# Designing a minibinder for a Parabacteroides RelE/ParE family toxin

This site asks a binder to cover exposed aromatic and aliphatic side chains while accommodating the charged residues around them and the polar backbone of a neighboring strand. It belongs to a RelE/ParE family toxin from a type II toxin-antitoxin system of Parabacteroides.

Target sequence: MEGAKKKPVVVSFLFFSSVDQIFEYGKITFGEKKAIEYENLIYGTVRQLTSSYLLNAEYPYLPTKDKRYRRAILPAHFILYRITKERIEVLNILHQAVSITQVKKNRNIKP

Starting binder, 91 residues: MSELERNLKKLFEILDGYEPGVPFPDYKPFEVVASRVDELSDEELEELLEKLIEVMKLSGPATEETLDDIPSTYAAFFRVRGAIERRKAAR

Modelled complex:
């Protein structure tokens, strides 16, 4: 589409740690097949950010003039990312029920 | 030789042969070993951890283009590190 310019996506180490915890919880709770399916959805969402990063709403508790902090919504989680001039920076994946304070702790992660 | 032993041997071969930019030849050894880390010896866990760290250093920052190989490496790393830490806590 003639929409957003493609930008490379980089992913933080903390994001992988969080996905590992989500996968283990899902495996124990819902079984390995369901955990794999959700993990695939998570990584698929990240891959799509290279072109889709403007389609997600700004995170309202980290306001900026250029609306750089955004969330990609998943069934039980969201992916917090930051738009820069050069790239999309995936900061973390968080459960939708976590506090605003806990979300804000991810503001300064450098991928 | 058990399934675990075969897959651990294969996993060591894959990690020893890792070259940046070259896809892993097989992901099954990662899956099998990472799911059964509690069955490995302390020596096997420590060796596996060292090899995984070396791959992570060689691969550099994770990107959307490397998301097929890098998640397997990181998942195995967290499972192995977790097993080592649980054993330290039990002592």

At the start, the binder's fourth helix lies across target Phe13, Phe16 and Tyr43, and the loop before it meets the target strand around Val9. All structures and binding effects here are a prediction model's plausible guesses, not measurements.

## Round 1: E50K

E50K is likely an improvement. Position 50 sits in the binder's third helix, and neither glutamate nor lysine there keeps steady contact with the target. Elsewhere, binder Leu67 gains contact with target Thr50, and binder Arg79 loses its salt bridge to target Asp20. These shifts do not clearly explain the gain. E50K is carried forward.

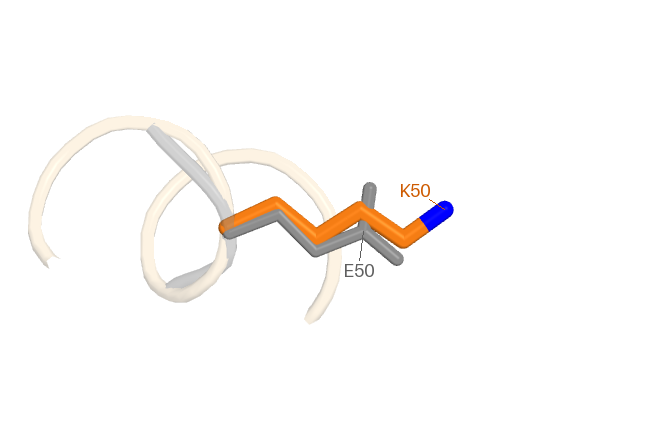
E50K, with the old binder laid onto the new pose, the old side chain gray and the new one orange; target residues, otherwise blue, are too distant to appear. In every panel, a dashed line is a polar contact in that particular model; the text goes by what most predictions agree on, which may be fewer bonds.

## Round 2: Y74F and F78L

Incorporating Y74F and F78L is predicted to reduce affinity sharply. In the best design so far, both fourth-helix residues rest against target Phe13 and Phe16, and Phe78 also reaches target Ser17 and Asp20. The variant cannot be placed reliably on the target. Losing the hydroxyl at 74, the ring at 78, or both could be responsible. Neither replacement is kept.

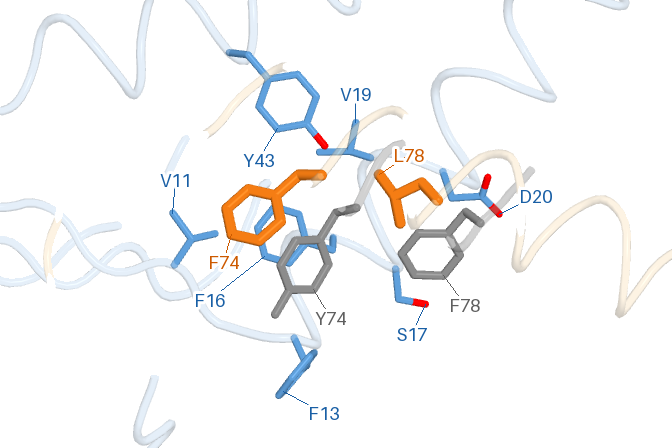
Y74F and F78L among target residues including Phe13, Phe16, Ser17, Asp20 and Tyr43.

## Round 3: A62G

For the A62G variant, the predicted verdict is a severely impaired binder. In the best design so far, loop residue Ala62 makes a backbone-to-backbone hydrogen bond with target Val9. Glycine could make the same bond, yet no dependable complex emerges, perhaps because the loop becomes too flexible. Ala62 stays.

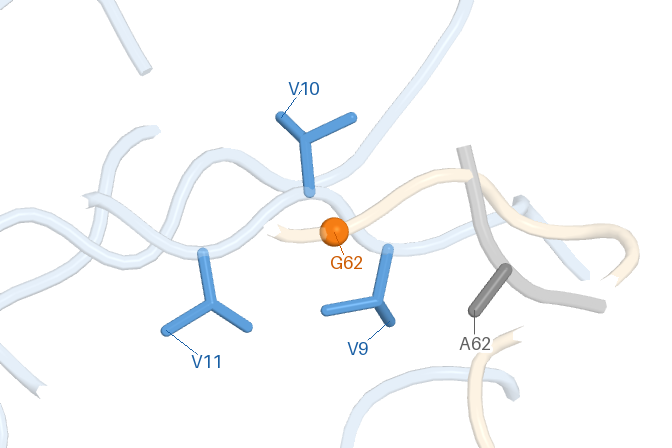
A62G laid onto the earlier design's pose, beside target Val9, Val10 and Val11.

## Round 4: D68S and F77Y

D68S with F77Y is likely a major setback. On the binder's fourth helix, Asp68 forms a salt bridge with target Arg47, and Phe77 leans on target Phe13. The replacements remove a charge and add a hydroxyl near a nonpolar contact, and the variant's position on the target becomes uncertain. This round cannot separate their effects, and both are dropped.

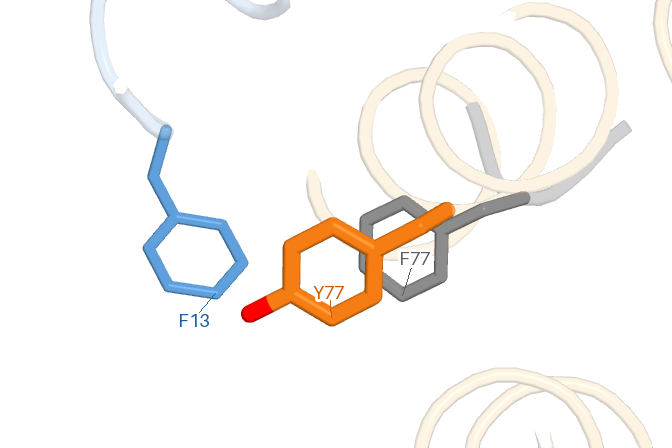
The F77Y replacement beside target Phe13.

## Round 5: F77Y

Incorporating F77Y alone is expected to reduce affinity. Binder Tyr77 still meets target Phe13, while binder Leu67 loses contact with target Thr50. The hydroxyl may be costly to accommodate beside a nonpolar ring. The loss is smaller than in round 4, suggesting that D68S adds harm of its own there. Phe77 stays.

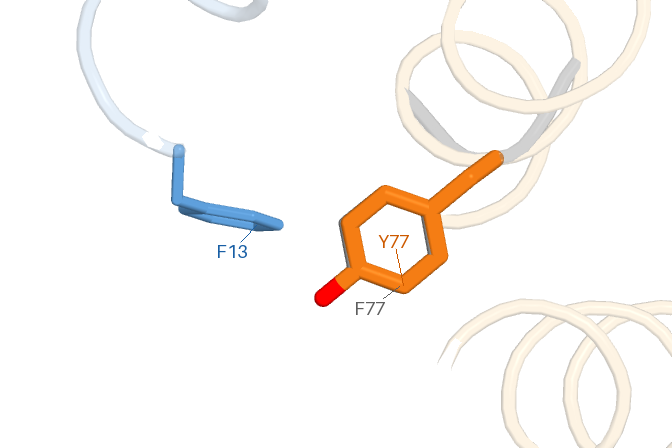
F77Y and target Phe13, with the old binder laid onto the new pose.

## Round 6: I70K and R79M

The variant with I70K and R79M is computed to be a much poorer binder. In the fourth helix, Ile70 covers target Phe16, while Arg79 lies along target Phe23 and pairs with target Glu39. The replacements put a charge into a hydrophobic contact and take one out of a salt bridge. Either could explain why no convincing bound arrangement is found, and neither is kept.

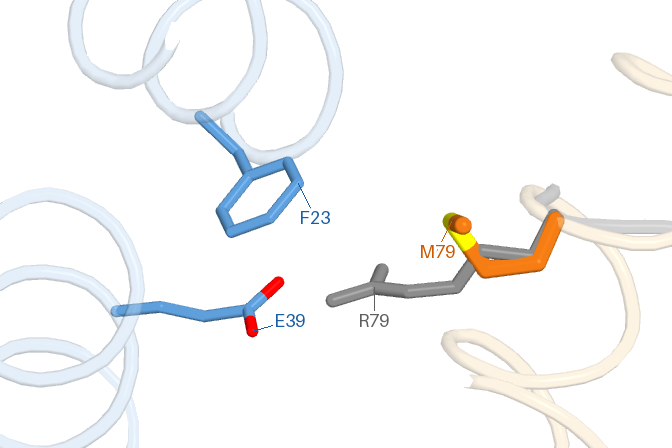
R79M laid onto the earlier design's pose, near target Phe23 and Glu39.

## Round 7: E64K and Y74F

E64K with Y74F is likely a large step backward. Binder loop residue Glu64 forms a salt bridge with target Lys6, so a lysine could turn attraction into repulsion. Y74F again removes the hydroxyl from a ring touching target Phe13 and Phe16. The modelled complex is unreliable, and neither replacement can be blamed separately. Both are set aside.

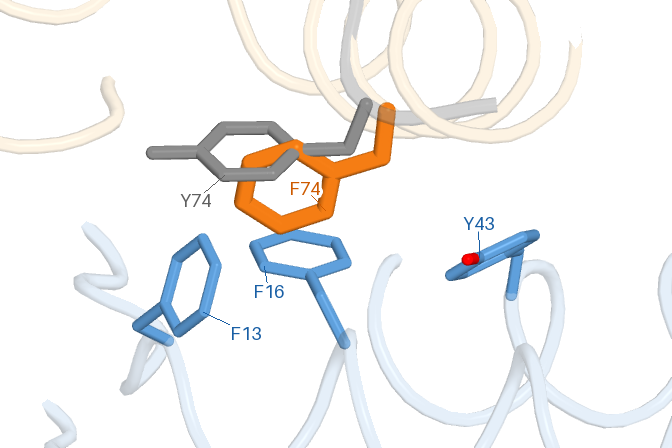
Y74F laid onto the earlier design's pose, with target Phe13, Phe16 and Tyr43.

## Round 8: A62N and E64P

Incorporating A62N and E64P is predicted to weaken binding greatly. Both alter the binder loop that hydrogen bonds to target Val9 and pairs with target Lys6, and the variant has no trustworthy placement. Proline removes the negative charge and restricts the backbone, which may distort the loop, though asparagine could also contribute. Neither is carried forward.

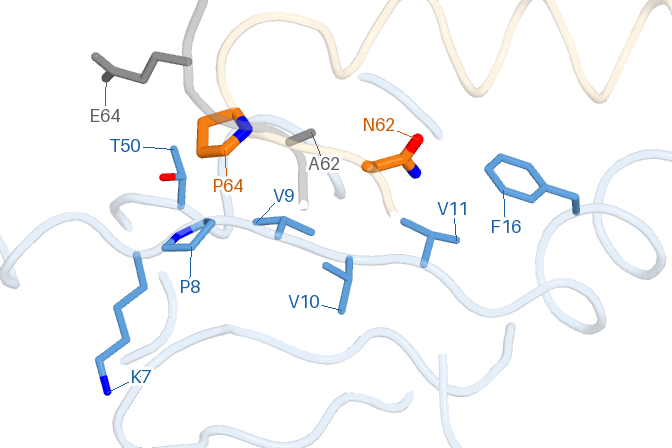
A62N and E64P with target residues including Lys7, Pro8, Val9, Val10 and Val11.

## Round 9: R79M

For R79M alone, the computed verdict is a badly impaired binder. Methionine could in principle replace arginine's contact with target Phe23, but not its salt bridge to target Glu39. No reliable complex is found, which suggests that the charged group matters. This replacement would suffice to explain round 6, leaving the effect of I70K unknown. Arg79 stays.

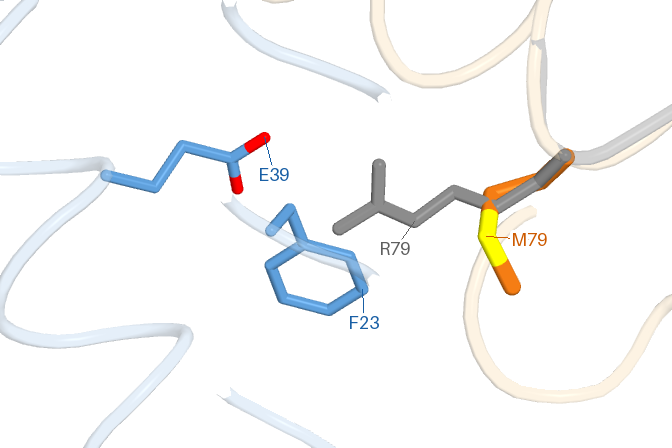
R79M beside target Phe23 and Glu39, with the variant laid onto the earlier design's pose.

## Round 10: P71F and A83V

P71F with A83V is likely a large improvement. In the binder's fourth helix, Pro71 touches only target Tyr43, whereas Phe71 reaches target Phe16 and Val46 as well. Position 83, further along that helix, has no lasting target contact before or after. Binder Glu64 also gains contact with target Arg47, and binder Leu67 loses target Thr50.

Phenylalanine plausibly fills the hydrophobic patch better and restores a backbone NH to the helix. Still, the replacements arrive together, so neither can take sole credit. Both join E50K in the best design so far.

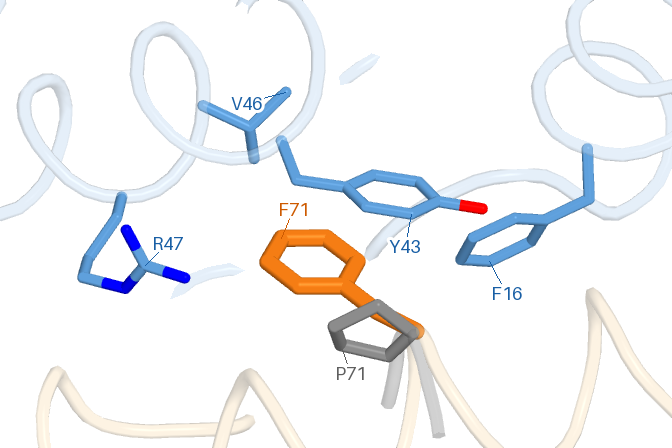
P71F with target Phe16, Tyr43, Val46 and Arg47.

## Round 11: A62Q and F78W

Incorporating A62Q and F78W is expected to lower affinity. Binder Gln62 keeps the backbone bond to target Val9, and binder Trp78 covers target Phe13, Phe16, Ser17 and Asp20, as phenylalanine does. The extra bulk may fit less well, but the contacts do not explain the loss. Both replacements are dropped.

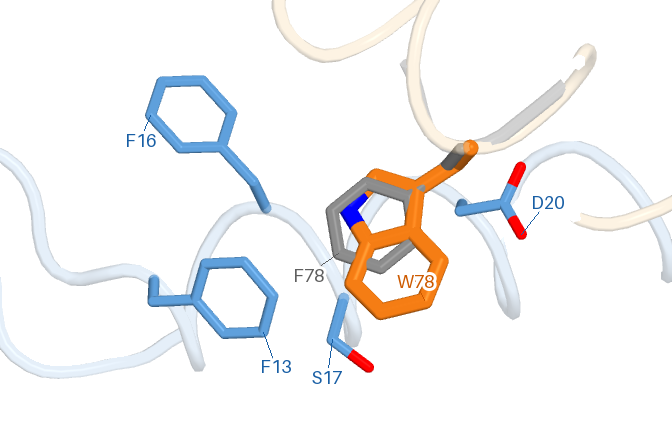
F78W with target Phe13, Phe16, Ser17 and Asp20.

## Round 12: M56V and R79V

The variant with M56V and R79V is modelled as a far weaker binder. Met56, in the binder's third helix, reaches target Phe13, and binder Arg79 engages target Phe23 and Glu39. Neither valine holds a target contact, presumably because it is too short, and the salt bridge disappears. Neither is kept.

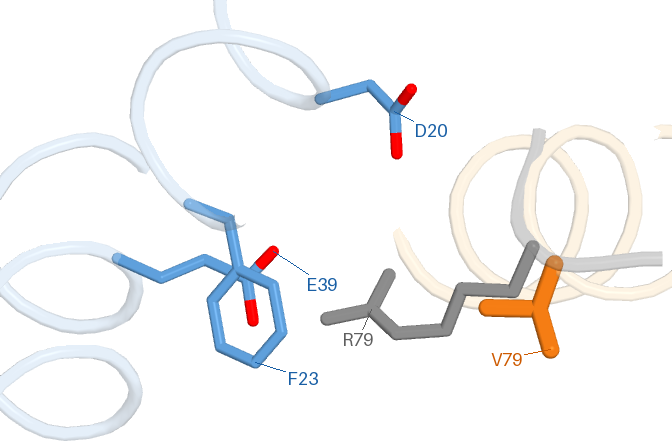
R79V with target Asp20, Phe23 and Glu39.

## Round 13: P61E and A62V

P61E with A62V is likely a setback. Binder loop residue Pro61 sits against target Pro8 and Val10. Glutamate keeps the Pro8 contact but trades Val10 for a salt bridge with target Arg87. Binder Val62 retains the backbone bond and adds side-chain contact with target Val9, which binder Leu67 no longer touches. The new charge pair apparently cannot offset the altered packing, and both replacements are dropped.

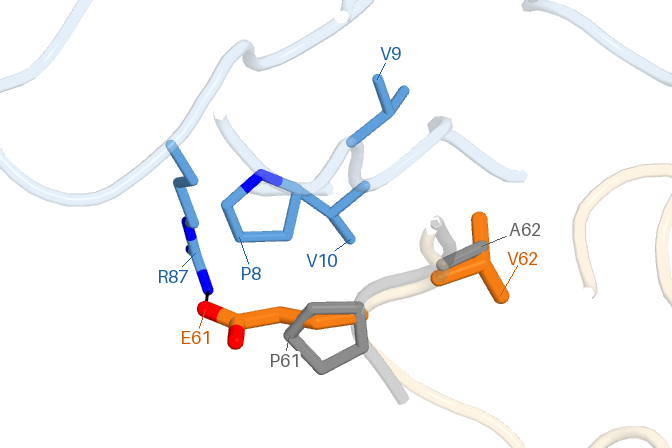
P61E and A62V with target Pro8, Val9, Val10 and Arg87.

## Round 14: A62S

Incorporating A62S is predicted to leave affinity about the same. Serine preserves the loop's backbone bond to target Val9, and binder Ile70 picks up a contact with target Val11. A small polar side chain seems acceptable where the backbone makes the bond. With no clear gain, Ala62 stays.

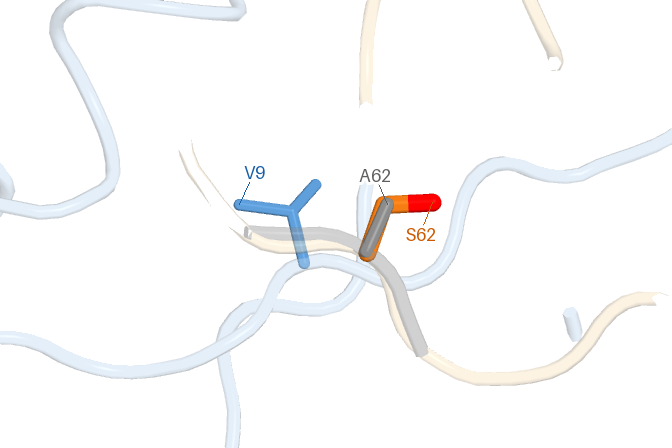
A62S beside target Val9.

## Round 15: S35E and A62E

For S35E with A62E, the predicted verdict is an equivalent binder. Ser35, in the binder's second helix, only grazes target Glu32, and glutamate brings a like charge close to it. Binder Glu62 keeps the backbone bond to target Val9, and binder Ile70 again gains target Val11. Both replacements may be tolerated, or their effects may cancel. Neither is adopted.

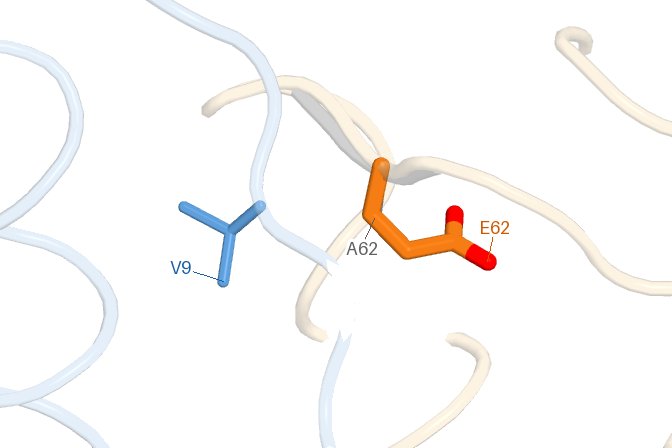
A62E beside target Val9.

## Round 16: A62V

A62V alone is likely a severe setback. The backbone bond survives and valine touches target Val9, but binder Leu67 loses Val9 and binder Met56 loses target Phe13. Branching next to the backbone may push neighboring contacts apart, which would fit the tolerance for serine and glutamate. The milder loss in round 13 suggests that P61E partly compensates for valine. Ala62 stays.

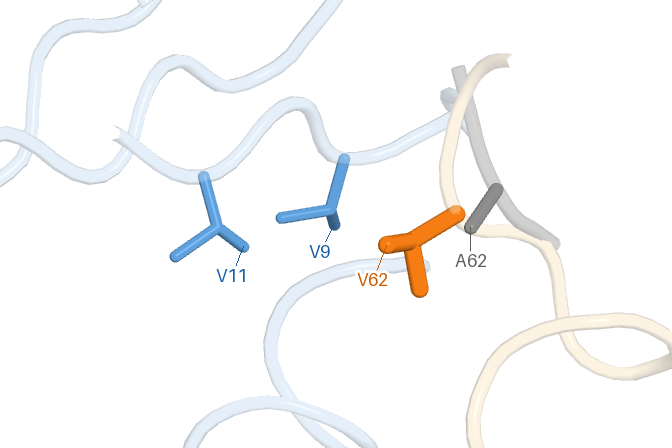
A62V with target Val9 and Val11.

## Round 17: D68E

Incorporating D68E is not expected to alter affinity appreciably. Either acid forms a salt bridge from the binder's fourth helix to target Arg47, whose flexible side chain can probably accommodate the extra methylene. Asp68 is retained.

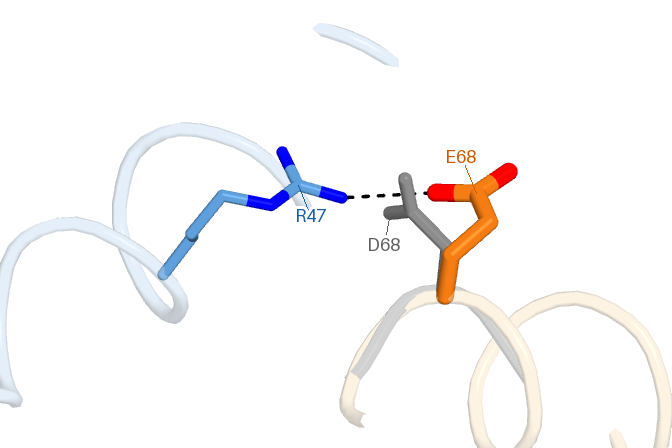
D68E beside target Arg47.

## Round 18: F71L

The F71L variant is computed to be a comparable binder. Leucine keeps the contacts with target Phe16 and Tyr43 but not Val46, which binder Leu67 now covers. Binder Glu64 loses its contact with target Arg47. Hydrophobic bulk at position 71 therefore seems sufficient without an aromatic ring. Phe71 is retained.

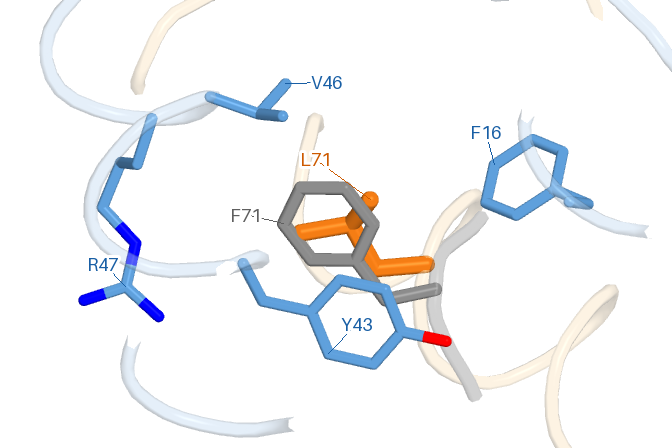
F71L with target Phe16, Tyr43, Val46 and Arg47.

## The best design overall

The best design comes from round 10 and carries E50K, P71F and A83V. It is predicted to bind far better than the start, and its interface is modelled with confidence.

Final sequence: MSELERNLKKLFEILDGYEPGVPFPDYKPFEVVASRVDELSDEELEELLKKLIEVMKLSGPATEETLDDIFSTYAAFFRVRGVIERRKAAR

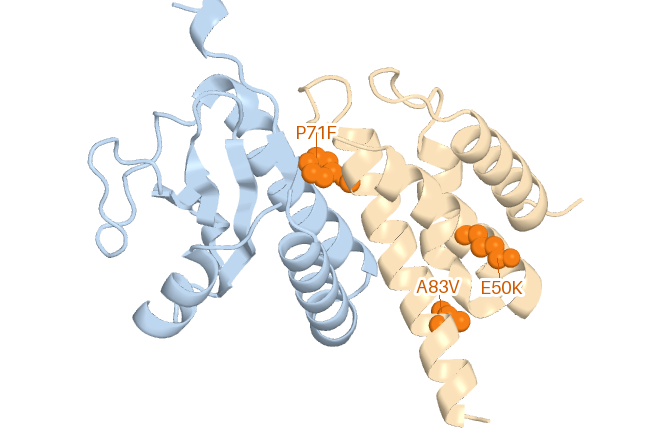
The final complex, with the target pale blue, the binder pale orange and the side chains that differ from the start as orange spheres.

## What this target wants from a binder

The predictions favor a broad hydrophobic face. Binder Met56, Phe77 and Phe78 cover target Phe13, while binder Ile70, Phe71, Tyr74 and Phe78 surround target Phe16. Position 71 also meets target Tyr43 and accepts phenylalanine or leucine.

Around this face, they favor complementary charges: arginine at binder position 79 for target Glu39, and either acid at 68 for target Arg47. Binder Glu64 pairs with target Lys6, though its contribution, like that of Tyr74, is never isolated. Away from the interface, lysine is preferred to glutamate at binder position 50.

At the target strand, the favored designs keep binder Leu67 against target Val9 and a backbone hydrogen bond from position 62, where alanine, serine and apparently glutamate all serve. The predictions argue most directly against glycine or valine at 62, tyrosine at 77, and methionine in place of the charged arginine at 79.